# Tuning a nanobody against a Bacteroidota DUF2188 domain-containing protein

Target sequence: MGRPSTKPKDLRDGFYIEVRNKNQRTAIKIRRDTKEQLILAIEEYRKNKEVTVLGESKKGKMIEIPGVS

Starting nanobody (VHH): QWQLVESGGGLVQAGGSLRLSCTASGFAVSKNIIGWYRQTAGNEREWVAFILSSGFIAYADSVKGRFTISRDNAKNTVYLQMNSLKPEDTAVYYCAAYIPGRTGPSWGQGTPVTVSS

Co-folded model of the target and the binder:
Amino acid sequence: MGRPSTKPKDLRDGFYIEVRNKNQRTAIKIRRDTKEQLILAIEEYRKNKEVTVLGESKKGKMIEIPGVS
Amino acid sequence: QWQLVESGGGLVQAGGSLRLSCTASGFAVSKNIIGWYRQTAGNEREWVAFILSSGFIAYADSVKGRFTISRDNAKNTVYLQMNSLKPEDTAVYYCAAYIPGRTGPSWGQGTPVTVSS
């Protein structure tokens, strides 16, 4: 595996972000069941971490989350 | 101690528009997550939209493109502009705030919206 968790088959269905402590190279993926829950998680993690929205994993495919801007 | 008051609900024909207001007291809408939810009888409340303290906005898929959330910090008020209304938008609409130190959201009393076909 070259890059962590960029392959859609390794992610179960759900909504994903990556979070990273500032000045660290390693990021972790955070999963939530719903878009609502993901947005709440984004706000919480952004208090002290860098957050990147990854998208929705659906049947092994990562797709854009509608309404997230 | 703090309060959310919704207004603007009513009866409207399909295809019509309504603007809901949510005025907060006891805390600033600009510093908290404010959301709109809606509920029909016998069902759980359904998330509709968020506006975050940063100004980031998100919508449920069912309303994207028809509903717009906005915020007026001077009036400490969040709005939900609902356009192209459909009968399935019929619900009681609730404003919610996620205030630090509390588990889950704080709710207003709700404002009923009926969309007739």
């Amino acid at each position: 595996m070259g890059r962590p968790s960029t392959k859609p088959k390794d992610l179960r269905d759900g909504f994903y972000i990556e979070v990273r402590n500032k000045n660290q190279r390693t990021a972790i993926k955070i999963r939530r069941d719903t878009k609502e829950q993901l947005i709440l998680a984004i706000e919480e993690y952004r208090k002290n971490k860098e957050v990147t929205v990854l998208g929705e994993s659906k049947k092994g495919k990562m797709i854009e989350i509608p309404g997230v801007s | 101690q703090w309060q959310l008051v919704e207004s603007g609900g009513g009866l409207v024909q399909a295809g019509g528009s309504l603007r809901l207001s949510c005025t907060a007291s006891g805390f600033a809408v600009s510093k908290n997550i404010i959301g709109w939810y809606r509920q029909t009888a016998g069902n759980e409340r359904e998330w509709v939209a968020f506006i975050l303290s940063s100004g980031f906005i998100a919508y449920a898929d069912s309303v994207k493109g028809r509903f717009t959330i906005s915020r007026d910090n001077a009036k400490n008020t969040v709005y939900l502009q609902m356009n192209s209304l459909k009968p399935e938008d019929t619900a009681v609409y609730y404003c919610a705030a996620y205030i630090p130190g509390r588990t889950g959201p704080s709710w207003g009393q709700g404002t009923p919206v009926t969309v007739s076909s």

The site on the DUF2188 protein had two parts. A helical stretch presented hydrophobic Ile39, Leu40 and Ile42 among charged Lys35, Glu36, Glu43, Arg46 and Lys47, and a loop ran from Pro66 to Ser69. Numbering is sequential along each chain and follows no antibody scheme. All structures and binding effects here were computed, not measured.

Each variant was built on the best design so far, called the reference, which at first was the starting nanobody.

## 1. A28P/I33A/T103N

In the binder, CDR1 Ile33 rested against target Leu40 and Glu43, while Ala28 and Thr103 had no lasting contacts. The predicted result was parity with the reference, so the changes were dropped.

Ala33 lost target Leu40 but kept Glu43, to which both it and binder Ser53 formed backbone hydrogen bonds. Binder Leu52 and Phe56 also reached target Ile42. These gains may have offset the lost packing.

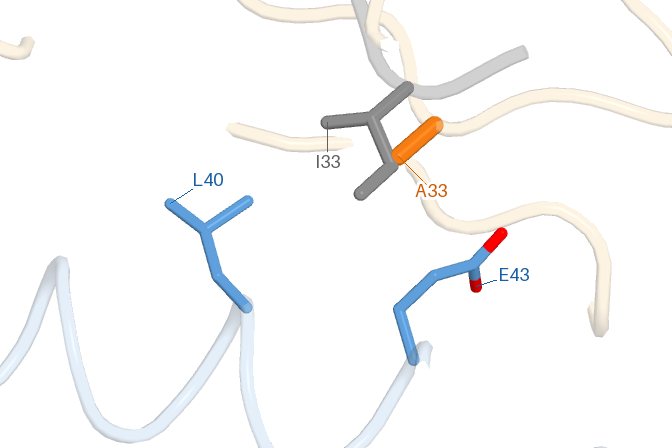
I33A beside target Leu40 and Glu43, with the old side chain gray, the new one orange and target residues blue. Here and below, any dashes link polar atoms that lie close in one sampled model; some don't hold up in repeat predictions, and the text doesn't count them.

## 2. I33R/F56S

This pair replaced binder Ile33, on target Leu40 and Glu43, and CDR2 Phe56, on target Val68 and Ser69. It was predicted to reduce affinity sharply.

No reliable binding pose emerged. Arginine may have crowded the helix, or serine may have given up useful hydrophobic contact.

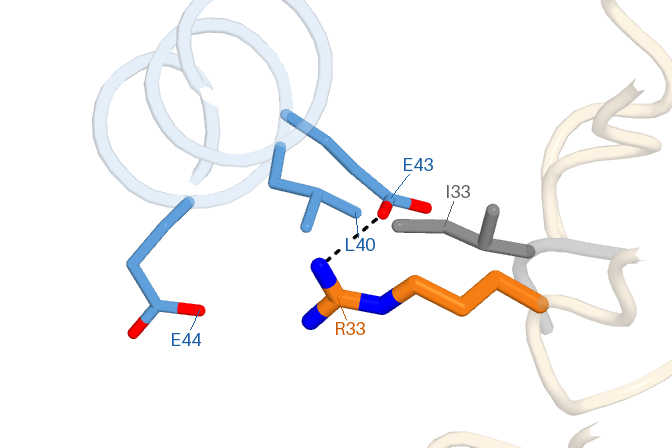
I33R with target Leu40, Glu43 and Glu44.

## 3. F56L

Here only binder Phe56, lying against target Val68 and Ser69, was changed. With leucine there, the binder was expected to bind about equally well, and the reference stayed.

Leu56 made no persistent contact, suggesting that the ring's contact with the loop contributed little.

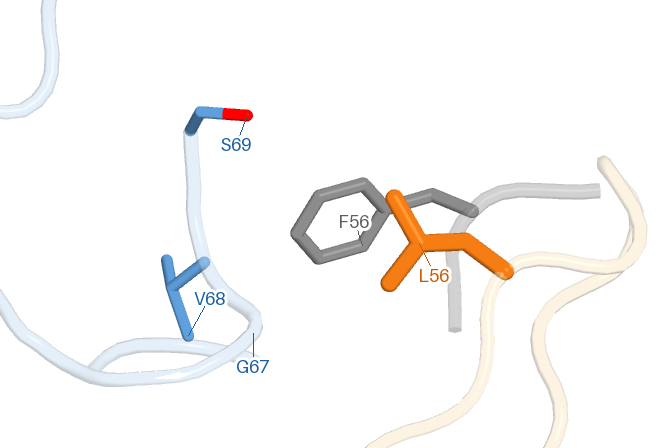
F56L with target Gly67, Val68 and Ser69.

## 4. A58T

Binder Ala58 in CDR2 only grazed target Ile39 and Gly67. The threonine variant was computed to bind about as strongly as the reference and was not kept.

Thr58 packed against target Ile39, but binder Leu52 lost that same partner, probably an even trade.

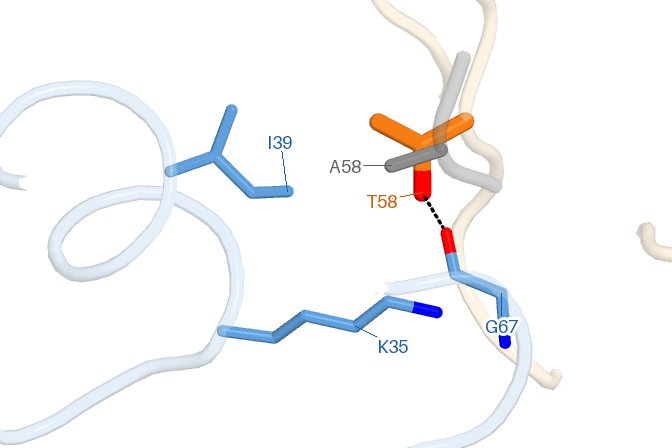
A58T with target Lys35, Ile39 and Gly67.

## 5. L52Q/A58V/Y98F

In the binder, CDR2 Leu52 contacted target Ile39 and Glu43, Ala58 brushed target Ile39 and Gly67, and CDR3 Tyr98 leaned on target Leu40. Predicted binding showed a large loss relative to the reference.

The complex could not be modelled with confidence. Polar glutamine on a hydrophobic patch is a plausible cause, though that change was never tested alone.

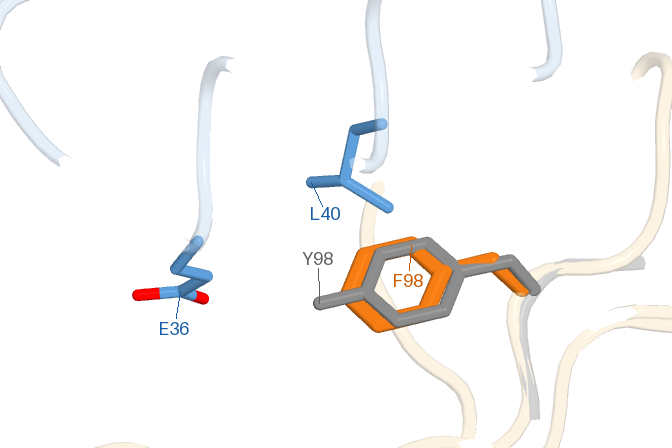
Y98F with target Glu36 and Leu40, the variant overlaid on the earlier design's pose.

## 6. Y59N/Y98F

Binder Tyr59 in CDR2 made a backbone hydrogen bond to target Lys35, and binder Tyr98 touched target Leu40. Changing both was roughly affinity-neutral in the prediction, leaving the reference in place.

Both contacts survived, presumably because neither needed a tyrosine hydroxyl. That also made Y98F a less likely culprit in variant 5.

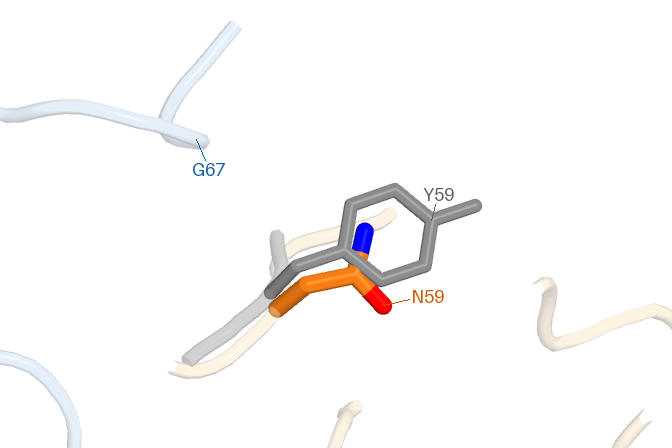
Y59N with target Gly67.

## 7. S53K

Binder Ser53 in CDR2 made only glancing contact with target Glu43. With lysine instead, the binder was predicted to bind about as well, so serine stayed.

Lys53 also just skimmed the glutamate. Placing opposite charges near each other did not produce a salt bridge.

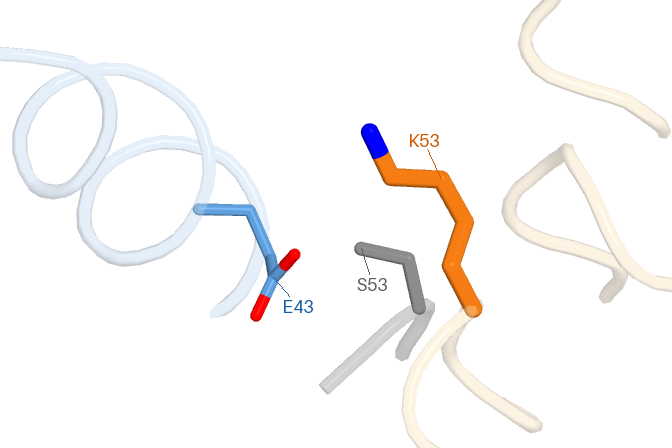
S53K with target Glu43.

## 8. F50Y

Binder Phe50 in CDR2 sat against target Glu36, Ile39 and Leu40. The tyrosine variant was computed to bind far more weakly than the reference.

It had no dependable pose. Tyrosine adds only a hydroxyl, so this spot probably lacked room for that group or a partner to repay its loss of water.

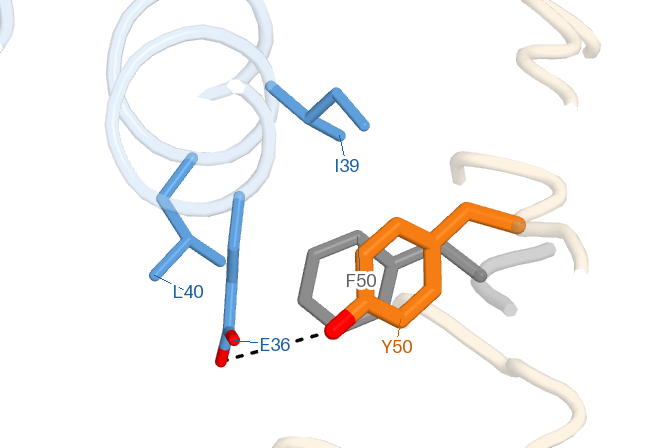
F50Y with target Glu36, Ile39 and Leu40.

## 9. I33A/F56V/I57R

Binder Ile33 touched target Leu40 and Glu43, binder Phe56 touched target Val68 and Ser69, and neighboring Ile57 grazed target Gly67. The predicted result was a gain in binding, and this variant became the reference.

Arg57 formed a backbone-to-backbone hydrogen bond with target Ser69, while Val56 only brushed target Arg46, Val68 and Ser69. Ala33 retained target Glu43. As in variant 1, binder Leu52 reached target Ile42 and binder Ser53 made a backbone hydrogen bond to target Glu43. Binder Trp47 lost target Ile39, and binder Phe50 lost target Glu36.

Alanine may have let the helix settle differently while the new backbone bond secured the loop, but no single change can take the credit.

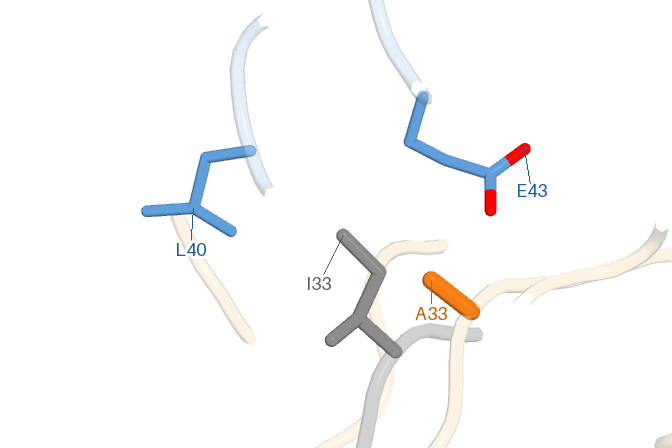
I33A with target Leu40 and Glu43.

## 10. L52Y/S54Y

Binder Leu52 now lay on target Ile39 and Ile42, and CDR2 Ser54 scarcely reached target Arg46. The double change was predicted to be strongly affinity-reducing.

No convincing pose was found. Two large rings may have overfilled the space along the helix.

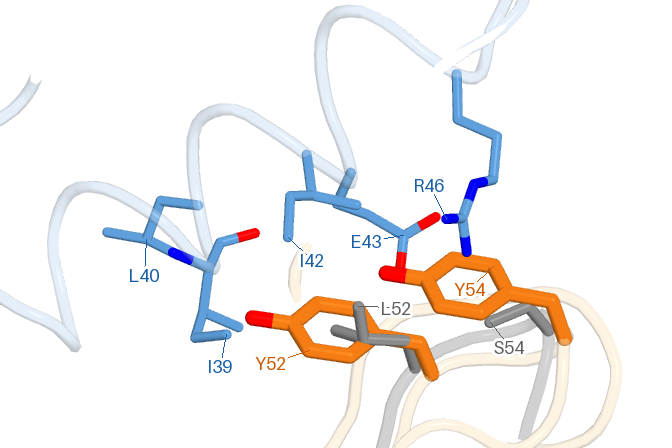
L52Y/S54Y overlaid on the earlier design's pose, with target Ile39, Leu40, Ile42, Glu43 and Arg46.

## 11. S54D/P100S

Binder Ser54 lightly touched target Arg46, and CDR3 Pro100 had no stable contact. With both changed, the binder was expected to bind better, and it became the reference.

Asp54 formed a salt bridge with target Arg46, and Ser100 grazed target Lys47. The charge pair may have helped, but so may freeing the CDR3 backbone from proline.

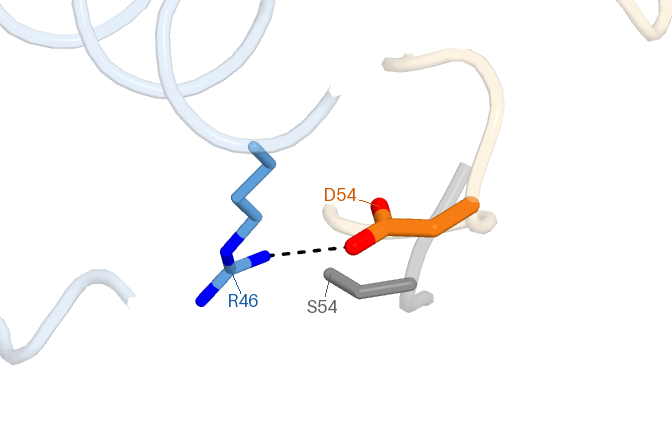
S54D with target Arg46.

## 12. F50Y/D54N

In this reference, binder Phe50 contacted target Glu36, Ile39 and Leu40, and binder Asp54 paired with target Arg46. The variant was computed to bind more weakly.

Tyr50 kept the two hydrophobic partners but lost target Glu36, and uncharged Asn54 merely rested against target Arg46. Given variant 8, the hydroxyl was the stronger suspect.

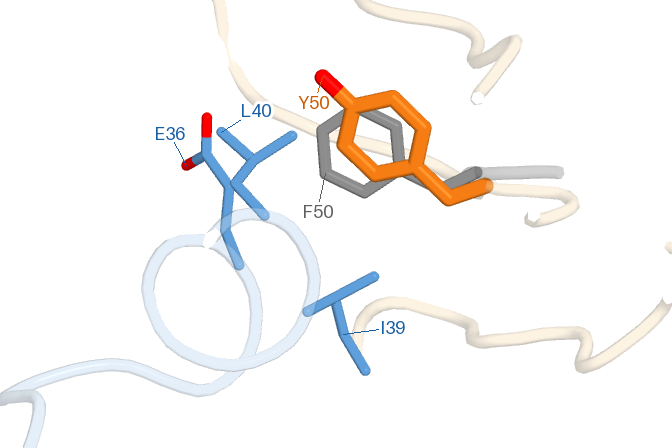
F50Y beside target Glu36, Ile39 and Leu40.

## 13. F50W/S53R/R57Y

Besides Phe50 on the target helix, this changed binder Ser53, hydrogen-bonded to target Glu43 through backbone and side chain, and binder Arg57, backbone-bonded to target Ser69. The predicted result was a large loss.

Trp50 kept target Ile39 and Leu40 but lost Glu36. Arg53 swapped the hydrogen bonds for a salt bridge to target Glu43, and Tyr57 kept its backbone bond while adding packing on target Ser69. These contacts hardly explain so large a drop, though tryptophan's bulk may have strained the fit.

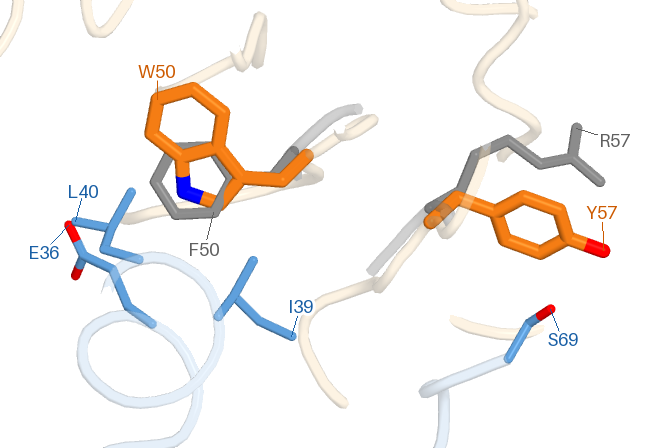
F50W and R57Y with target Glu36, Ile39, Leu40 and Ser69.

## 14. N32H/A33K

In CDR1, Asn32 grazed target Glu43 and Ala33 packed against it. Replacing both was modelled as severely affinity-reducing.

The binder could not be placed reliably. As in variant 2, a long cationic side chain at position 33 may not have fitted despite the nearby glutamate, although both variants carried a second change.

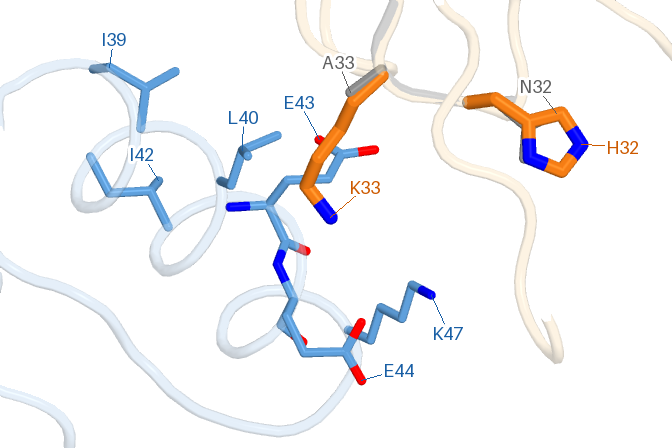
N32H/A33K overlaid on the earlier design's pose, with target Ile39, Leu40, Ile42, Glu43, Glu44 and Lys47.

## 15. D54S/R57K/Y59F

Binder Asp54 paired with target Arg46, while backbone hydrogen bonds joined binder Arg57 to target Ser69 and binder Tyr59 to target Lys35 and Gly67. With all three changed, the binder was predicted to bind about equally well, and the reference stood.

Lys57 and Phe59 preserved the backbone bonds, but Ser54 had no lasting contact. The salt bridge therefore looked dispensable, unless the other changes compensated.

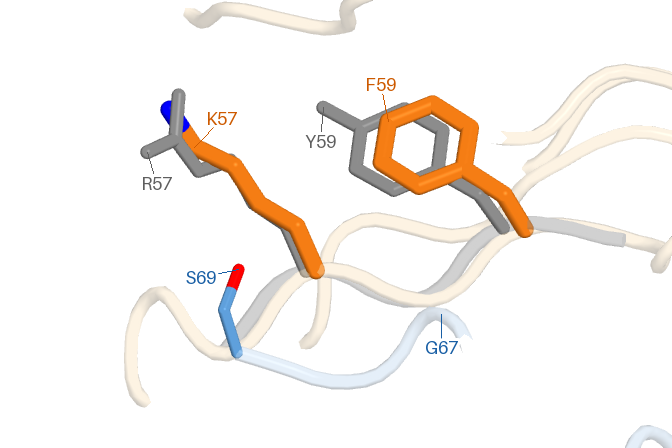
R57K and Y59F with target Gly67 and Ser69.

## 16. V56L

Binder Val56 only skimmed target Arg46, Val68 and Ser69. The leucine variant was computed to bind more strongly and became the reference.

Leu56 packed against target Ile39 and Val68, its extra reach apparently bridging helix and loop. The same residue found no steady partner in variant 3, so its value probably depended on the changes adopted since.

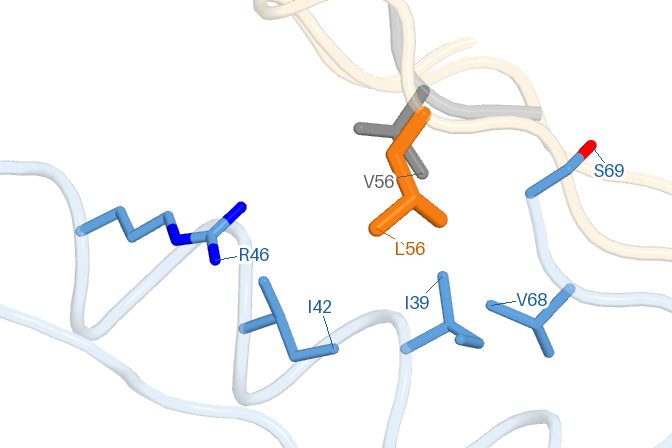
V56L with target Ile39, Ile42, Arg46, Val68 and Ser69.

## The final design and what the target wants

Variant 16 was the best overall. It carried I33A/S54D/F56L/I57R/P100S and was predicted to bind far better than the starting nanobody, with a confidently modelled interface.

Final sequence: QWQLVESGGGLVQAGGSLRLSCTASGFAVSKNAIGWYRQTAGNEREWVAFILSDGLRAYADSVKGRFTISRDNAKNTVYLQMNSLKPEDTAVYYCAAYISGRTGPSWGQGTPVTVSS

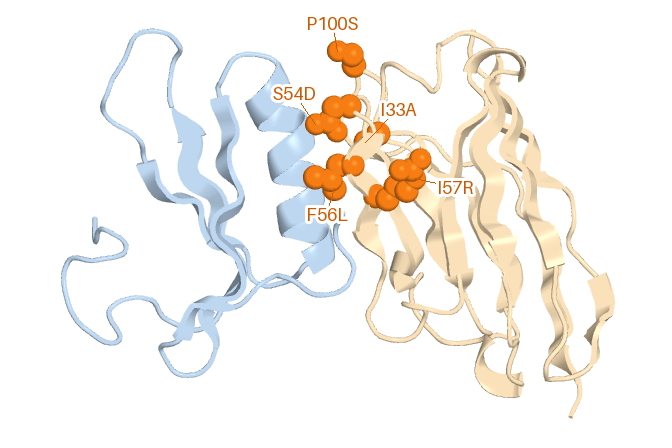
The final complex, with the target pale blue, the binder pale orange and side chains that differ from the start as orange spheres.

The predictions favored a hydrophobic center of binder Phe50, Leu52 and Leu56 over target Ile39, Leu40, Ile42 and Val68, with tyrosine or phenylalanine at binder position 98. Beside target Glu43, they favored small binder residues, Ala33 and Ser53, that hydrogen-bonded to it. Binder Asp54 complemented target Arg46 but appeared optional.

Binder positions 57 and 59 bonded through the backbone and kept those bonds with different side chains. In the framework, Tyr37 hydrogen-bonded to target Glu36, Trp47 covered target Lys35 and Glu36, Asp61 paired with target Lys35, and Lys64 lay on target Pro66 and Gly67. None of these four was varied.

The clearest predicted liability was tyrosine at binder position 50. On weaker evidence from combined changes, the predictions also disfavored tryptophan there, glutamine or tyrosine at 52, and long positive side chains at 33.